Interviewer: What surface does the binder cover?

Designer: A largely helical face of a Brevibacillus site-specific integrase, including an adjoining loop and the start of the chain. Every structure and outcome here is a computed prediction, unconfirmed by experiment.

Interviewer: The target sequence is: MNPIAEFEQYLVENGTAPKTIESYVGDVKGFCVYLEGMGVEQPTDLKRFYVSSYKSHLTENKYAVATINKKINSLQAFNCS

The starting antibody Fv, numbered sequentially along each chain, is: VH: QVQLVQSGAEVKKPGSSVKVSCKASGGKLFFQRISWVRQAPGQGLEWMGWILKLEDTINYAQKFQGRVIITADESSNTAYMELNSLKSEDTAVYYCAKRAPASGYPKPDPYGQDFAIWGQGTMVTVSS VL: DIVLTQTPLSLPVSLGDQASISCRSSQSLLHSNGNTYLHWYLQKPGQSPKLLIYKVSNRFSGVPDRFSGSGSGTDFTLKISRVEAEDLGVYFCSQSSESFPLTFGAGTKLELK

This is the structural model for those sequences.
């Protein structure tokens, strides 16, 4: 089972609401797509440099601060699972 | 780093099908965009399509649309390319290929398909 | 489809020579984002292609500095300042613009005189 599917299953088992699961998983997928564009082979090895690079990317693309913070929170939840 | 190892050579008759495998090691295939590229003997390279399981996306070159099926199996960490209705002009070496992280690689963009990692190739011979 | 035309198709050299290979595209490869997605590969007999240059002029990791790429729009060049025996083989340009399919040049065979 891939790490994103494992995260999704973890959220289900902990009683997380379906819309919240969709939001967290979507944010983690978006991060992994960004890293694939950089050629990163192990995107779930959440290095600080990768997260910092992604945050800068979101800022450059004019995402609202609240949206950026929410996406980063999803990545932290993924890291802790 | 990810390495790609392909299945062995095949000899096929016209009208049949072939399914070539590409097993990844050193990383999860789910996160990797895998392209298939072929090369007829003494000829240049021809891109056939790609798959990215992370987004559930598959793109085929129009030339192969309807004859090629590209899939990936997460449990075996293996991508597959199946080519149907084989003709003699399908005789070629078939490669799987992907981007790799390299020192100095550019900012992310979906268009940079500079294939740094290639499988060893699979010779498919179509003869009557 | 974007057609890449390489010249020459065969390039006989002596070791130590400078070599120059041209790739011409049927349409501009300049993307609206400012990048140009033109790449160069070397394929030695019996081997898979190896990436040399990506996005016109960027050497891939481990590629010697005797290889250089240049060009813009539709006209691109790969140069080898002093050919070594390990440089012999077939050179391909490729493009990975927004338009499908990705395409390759027909190749230039670098071979000894």
């Amino acid at each position: 089972m891939n790490p994103i599917a494992e995260f999704e299953q973890y959220l289900v088992e902990n009683g997380t609401a379906p819309k919240t699961i969709e939001s967290y998983v979507g944010d983690v997928k978006g991060f992994c797509v960004y890293l694939e564009g950089m050629g990163v082979e192990q995107p779930t090895d959440l290095k600080r440099f990768y997260v910092s690079s992604y945050k800068s990317h979101l800022t450059e693309n004019k995402y609202a601060v609240a949206t950026i913070n929410k996406k980063i929170n999803s990545l932290q939840a993924f890291n802790c699972s | 780093q990810v390495q790609l190892v392909q299945s062995g050579a095949e000899v096929k008759k016209p009208g049949s099908s072939v399914k070539v495998s590409c097993k990844a090691s050193g990383g999860k295939l789910f996160f990797q965009r895998i392209s298939w590229v072929r090369q007829a003997p003494g000829q240049g390279l021809e891109w056939m399509g790609w798959i990215l399981k992370l987004e559930d996306t598959i793109n085929y070159a129009q030339k192969f649309q309807g004859r090629v099926i590209i899939t990936a199996d997460e449990s075996s960490n293996t991508a597959y390319m199946e080519l149907n209705s084989l003709k003699s002009e399908d005789t070629a070496v078939y490669y799987c290929a992907k981007r790799a992280p390299a020192s100095g690689y550019p900012k992310p963009d979906p268009y940079g398909q500079d294939f740094a990692i290639w499988g060893q190739g699979t010779m498919v011979t179509v003869s009557s | 489809d974007i057609v890449l035309t390489q010249t020459p198709l065969s390039l006989p050299v002596s070791l130590g020579d400078q070599a120059s290979i041209s790739c011409r595209s049927s349409q501009s490869l300049l993307h609206s984002n400012g990048n140009t997605y033109l790449h160069w590969y070397l394929q030695k007999p019996g081997q898979s292609p190896k990436l040399l240059i990506y996005k016109v002029s960027n050497r891939f990791s481990g590629v010697p500095d005797r290889f250089s790429g240049s060009g813009s729009g539709t006209d691109f060049t790969l140069k080898i300042s002093r050919v070594e025996a390990e440089d012999l083989g077939v050179y391909f340009c490729s493009q990975s613009s927004e338009s499908f399919p990705l395409t390759f040049g027909a190749g230039t065979k670098l071979e000894l005189k």

What verdict would you give VH L52N+Y105F?

Designer: Unfavourable; predicted binding goes down. VH L52 rests against target E36, while VH Y105 has no consistent contact. The variant cannot be placed reliably, so neither substitution can be singled out.

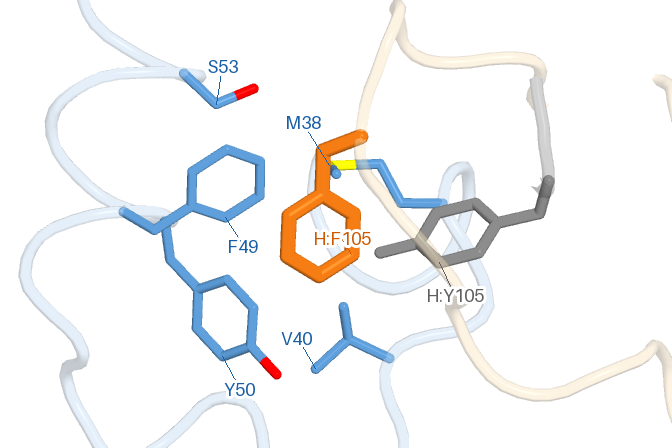
VH Y105F overlaid on the parent pose near target M38, V40, F49, Y50 and S53, with the old side chain gray, the new orange and the target blue. Each close-up shows one of several predicted models, with close polar atoms joined by dashes; the text goes by what most predictions agree on, which may be fewer bonds.

Interviewer: Does VH L54E gain or lose affinity?

Designer: It loses a great deal of predicted affinity, and its pose is uncertain. This CDR-H2 leucine lies against target C32 and V33, a nonpolar patch that probably suits a charged carboxylate poorly.

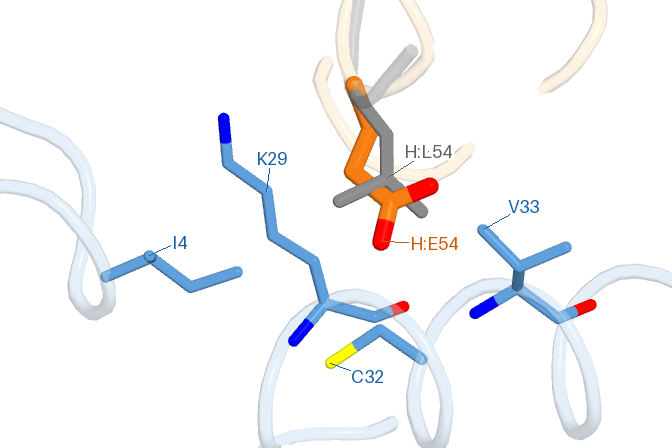
VH L54E overlaid on the parent pose beside target I4, K29, C32 and V33.

Interviewer: What happens to binding with VH F31Y?

Designer: It likely goes down, with no dependable pose. This CDR-H1 phenylalanine nestles among target P3, C32, P43 and T44. Tyrosine adds only a hydroxyl, which may be hard to accommodate there.

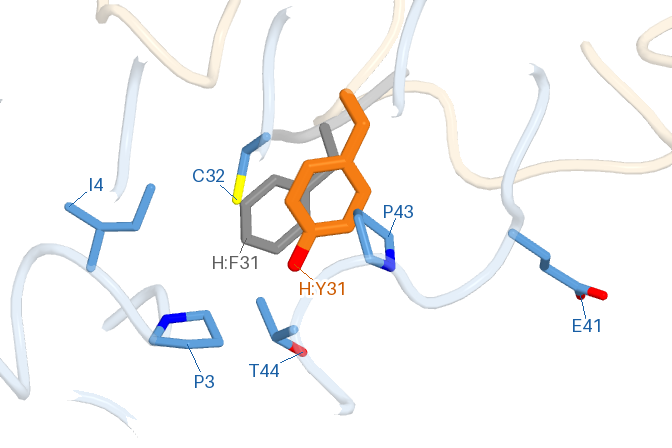
VH F31Y among target P3, I4, C32, E41, P43 and T44.

Interviewer: Your verdict on VH G27L?

Designer: Neutral; predicted binding is about flat. Glycine grazes target Q42, whereas leucine leans on E41. VH Q32 gains a hydrogen bond to the target V40 backbone and VH A102 meets G39, but VH V2 loses its backbone bond to E41. These changes may cancel, and the parent sequence stays.

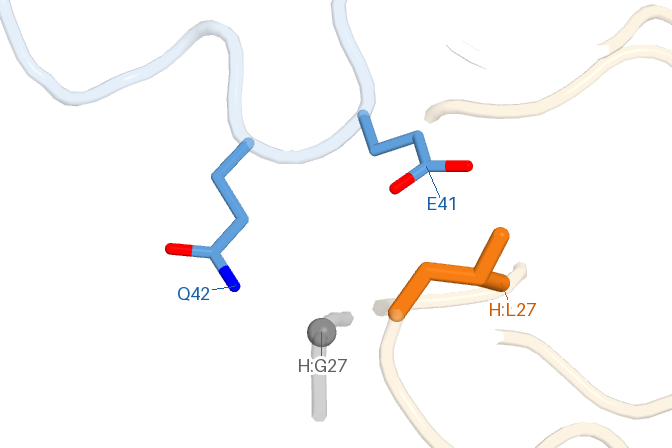
VH G27L beside target E41 and Q42.

Interviewer: Does VH G26Y+L52H gain or lose affinity?

Designer: Predicted affinity falls sharply. In the parent sequence, the VH G26 backbone hydrogen-bonds to target Q42, and VH L52 touches E36. Either new ring might disturb the fit, but without a trustworthy pose the cause stays open.

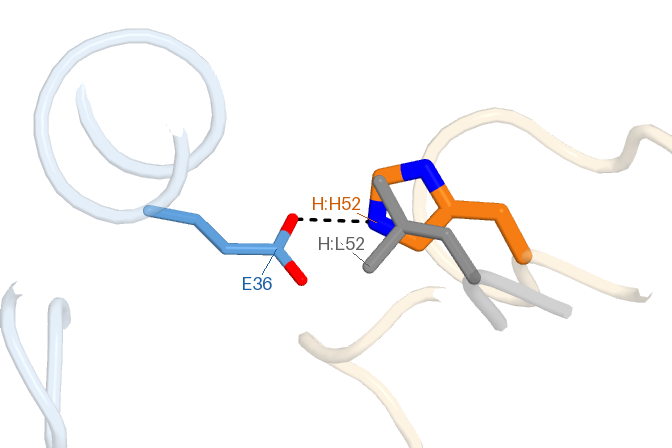
VH L52H beside target E36.

Interviewer: What happens with VH L54I+R99K?

Designer: Binding likely goes up, and this becomes the parent sequence. VH I54 keeps target C32 and trades V33 for I4 and K29. VH K99 preserves arginine's hydrogen bond to the target G37 backbone. VH L52, A102 and Y111 also settle against target V33, G39 and H57, respectively. Isoleucine's branched shape may suit the patch, though neither substitution is tested alone.

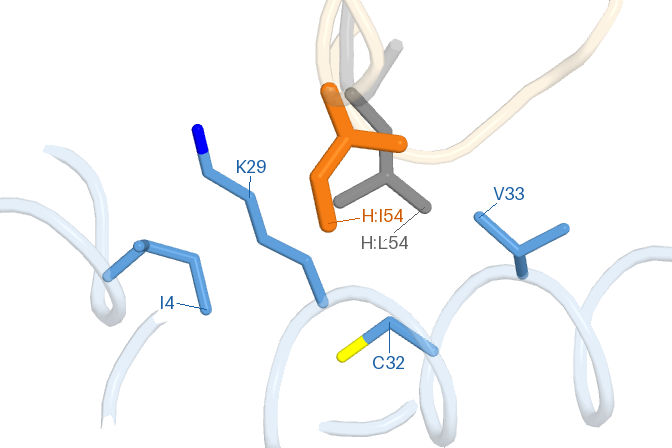
VH L54I beside target I4, K29, C32 and V33.

Interviewer: How would you judge VH I54G+P110T?

Designer: Very unfavourable; predicted binding drops steeply, and no reliable pose emerges. Glycine removes the side chain touching target I4, K29 and C32. Threonine replaces a rigid CDR-H3 proline lying against target Y34, G37 and M38. Either could cost nonpolar contact.

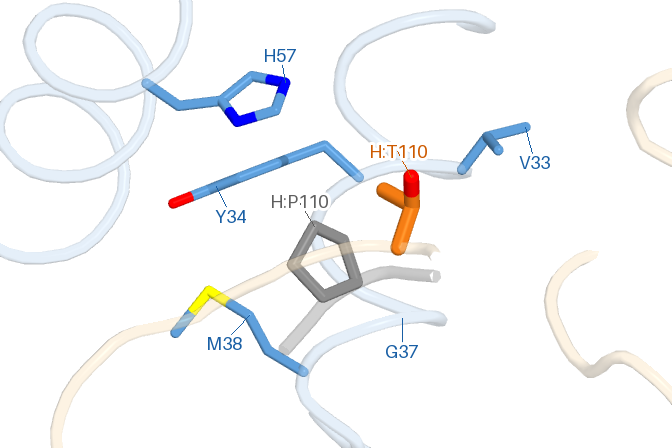
VH P110T beside target V33, Y34, G37, M38 and H57.

Interviewer: Does affinity rise or fall with VH R33Y+A102Y?

Designer: It is predicted to fall a long way. VH R33 makes a backbone hydrogen bond with target E36, and VH A102 sits against G39, bonded backbone to backbone. Tyrosine might crowd that close approach, but the pose is unresolved and both substitutions remain suspects.

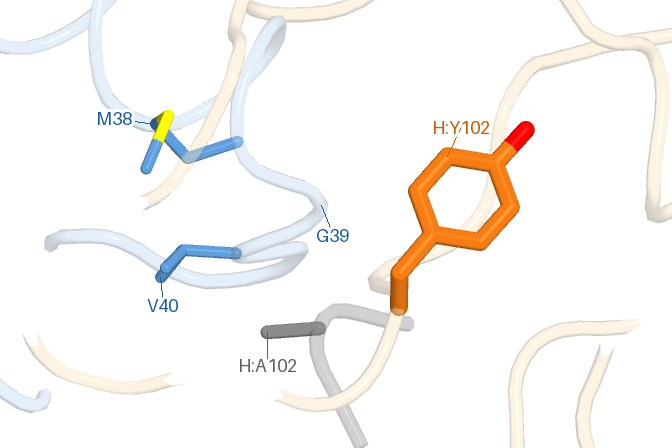
VH A102Y overlaid on the parent pose near target M38, G39 and V40.

Interviewer: What does VH F31Y+K98R do to binding?

Designer: It likely lowers it. VH Y31 keeps target P43 and T44 but loses C32, while VH R98 retains lysine's salt bridge to E41. VH Q32 gains a bond to the target V40 backbone, and VH V2 loses its bond to E41. Since F31Y also fares worse alone, the hydroxyl is the likelier cause.

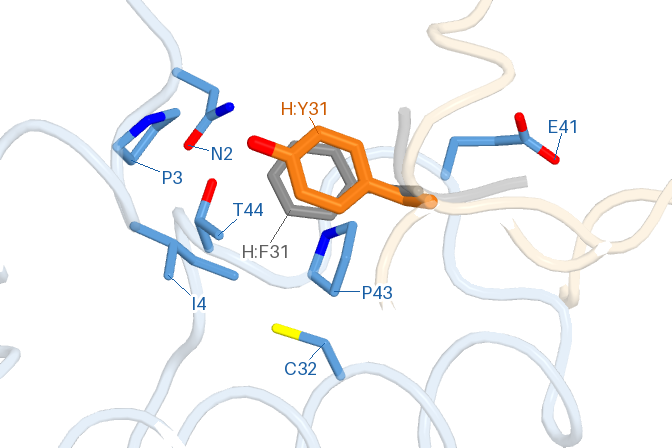
VH F31Y among target N2, P3, I4, C32, E41, P43 and T44.

Interviewer: What is the verdict on VH G26Q+K99H?

Designer: Strongly unfavourable for predicted binding. VH G26 has no regular contact in this parent sequence, but VH K99 hydrogen-bonds to the target G37 backbone. Histidine may be too short to do what lysine and arginine do, or glutamine may strain CDR-H1. The pose is too uncertain to tell.

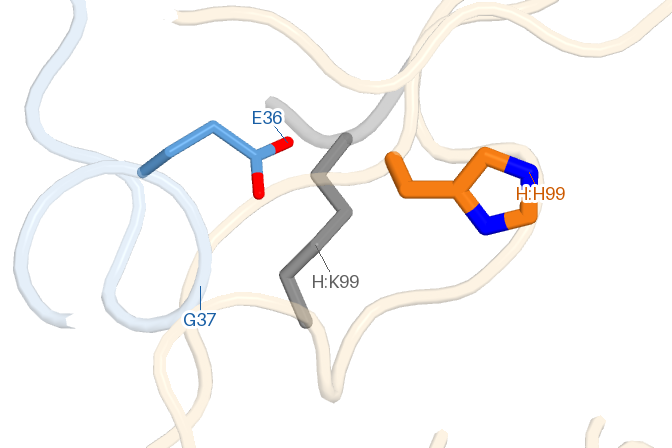
VH K99H overlaid on the parent pose near target E36 and G37.

Interviewer: Does VH F30Y gain or lose affinity?

Designer: It gains predicted affinity and is carried forward. Both rings rest against target N2, so the contacts don't explain the gain. A hydroxyl may simply be comfortable beside a polar asparagine.

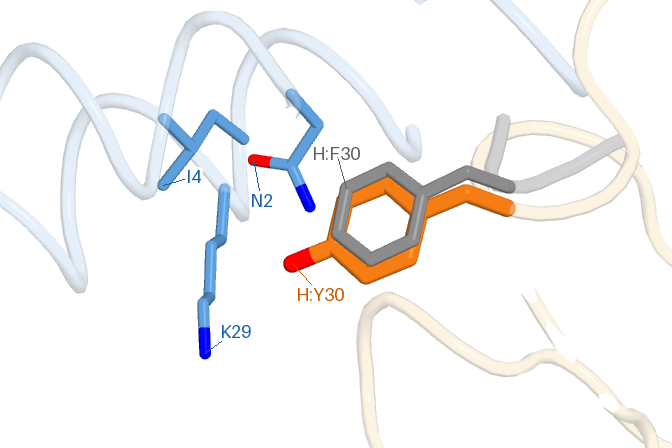
VH F30Y beside target N2, I4 and K29.

Interviewer: What happens with VH L52E+D109E?

Designer: Binding likely goes down. VH L52 lies against target V33, which glutamate only brushes, and VH 109 stays marginal to G37 and M38. VH I54 picks up target V33, and VH R33 trades its backbone bond to E36 for simple contact. VH K28 loses its backbone bond to target Q42, and VH Q32 leaves E41. Losing leucine plausibly matters, though it never changes alone.

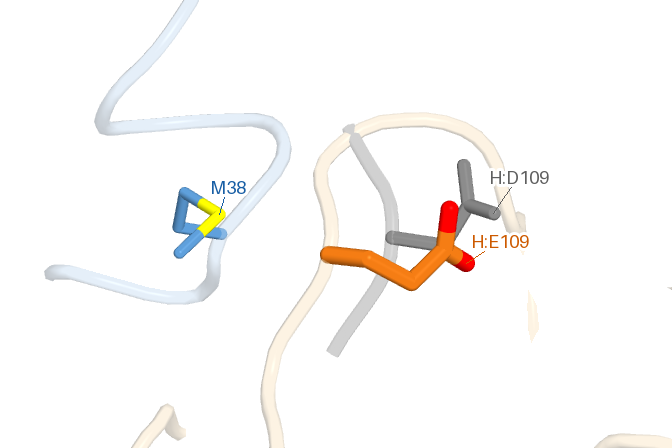
VH D109E near target M38.

Interviewer: Your verdict on VH I117N + VL S97L?

Designer: Favourable; predicted binding goes up, and both join the parent sequence. VH 117 goes from no lasting contact to skimming target E41, where an amide could suit the carboxylate. VL 97 makes no steady contact either way, and VH K28 loses its backbone bond to target Q42. The contacts explain little here.

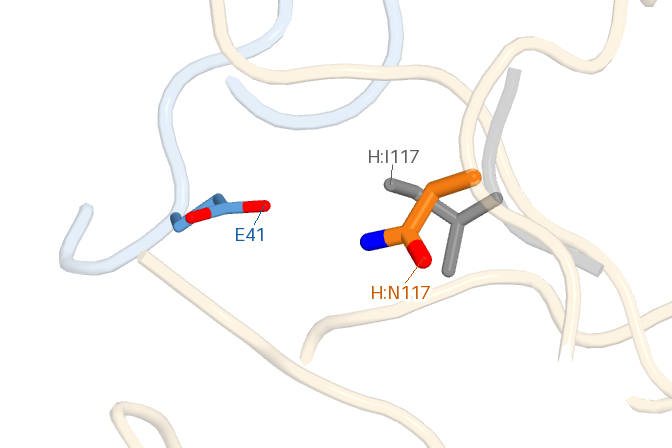
VH I117N near target E41.

Interviewer: Does VH A102S+D114Q gain or lose affinity?

Designer: It gains in the prediction, and both are kept. Serine gives up alanine's contact and backbone bond with target G39, while VH 114 has no stable contact before or after. VH P101 now meets target G39, VH K28 meets N2, and VH Q32 bonds to the V40 backbone. VH I54 loses target C32, and VH Y111 its hydrogen bond to H57. The benefit may come indirectly, from the loops resettling.

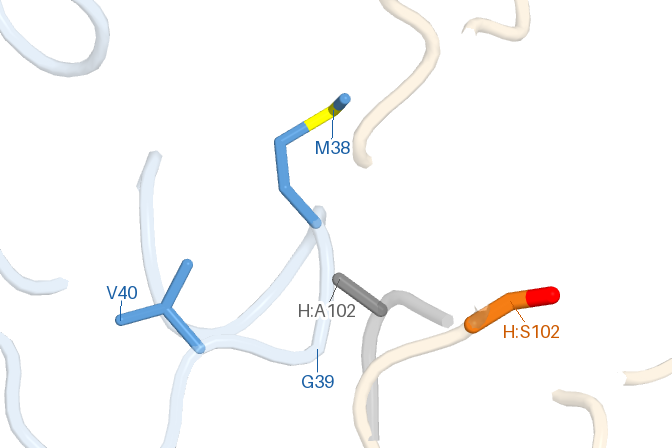
VH A102S near target M38, G39 and V40.

Interviewer: What happens to binding with VH E55R+A100T?

Designer: It likely drops sharply, so the parent sequence stands. VH R55 keeps glutamate's contact with target V33 and adds K29, bringing like charges together. VH T100 grazes target G39, where alanine also grazes E41. VH R33 gains a salt bridge to target E36, but VH P110 loses M38 and VH Y111 loses H57. Repulsion or a shifted CDR-H3 could be responsible.

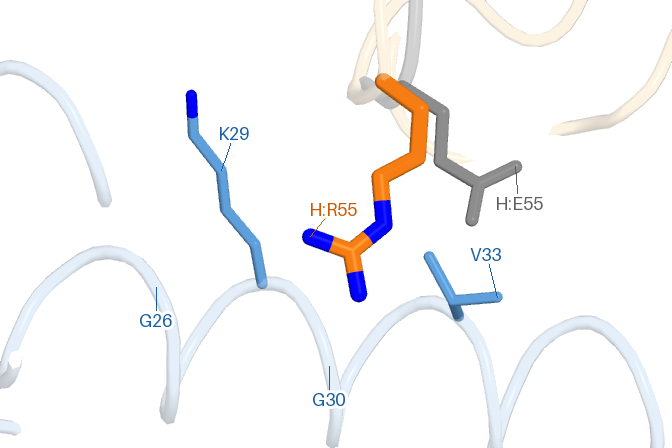
VH E55R beside target G26, K29, G30 and V33.

Interviewer: Which design is best overall?

Designer: The one carrying VH F30Y+L54I+R99K+A102S+D114Q+I117N and VL S97L. It is predicted to bind far better than the start, with a confidently modelled interface.

Its sequence is: VH: QVQLVQSGAEVKKPGSSVKVSCKASGGKLYFQRISWVRQAPGQGLEWMGWILKIEDTINYAQKFQGRVIITADESSNTAYMELNSLKSEDTAVYYCAKKAPSSGYPKPDPYGQQFANWGQGTMVTVSS VL: DIVLTQTPLSLPVSLGDQASISCRSSQSLLHSNGNTYLHWYLQKPGQSPKLLIYKVSNRFSGVPDRFSGSGSGTDFTLKISRVEAEDLGVYFCSQSLESFPLTFGAGTKLELK

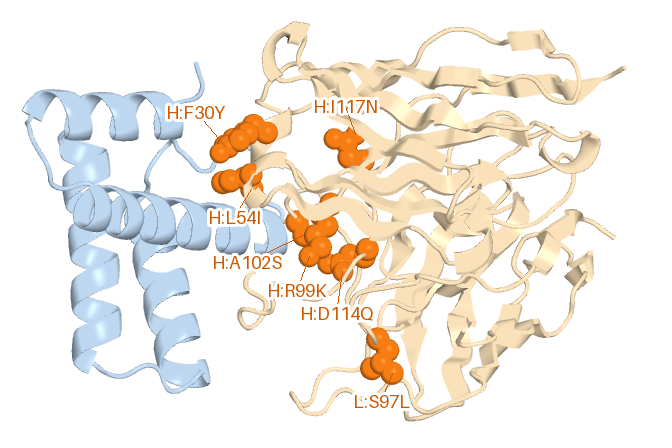
The final complex, with the target pale blue, the binder pale orange and the side chains that differ from the start as orange spheres.

Interviewer: What does this target want from a binder?

Designer: The predictions favour an interface carried by VH. Nonpolar side chains cover the helical face: F31 against target P3, I4, C32, P43 and T44, I54 against I4 and K29, and L52 against V33. VH prolines 108 and 110 lie on target Y34, with VH Y111 against H57. Tyrosine is preferred at VH 30, beside target N2.

Polar groups hold the loop and the helix end before it. Target E41 takes a salt bridge from VH K98 and hydrogen bonds from VH N117 and the V2 backbone. VH Q32 and K99 bond to the backbones of target V40 and G37.

The clearest things to avoid are tyrosine at VH 31 and glutamate at VH 54. With less certainty, because the evidence comes from paired substitutions, the predictions also favour keeping VH G26, R33, L52, E55 and P110, a long basic side chain at VH 99 and a small one at VH 102.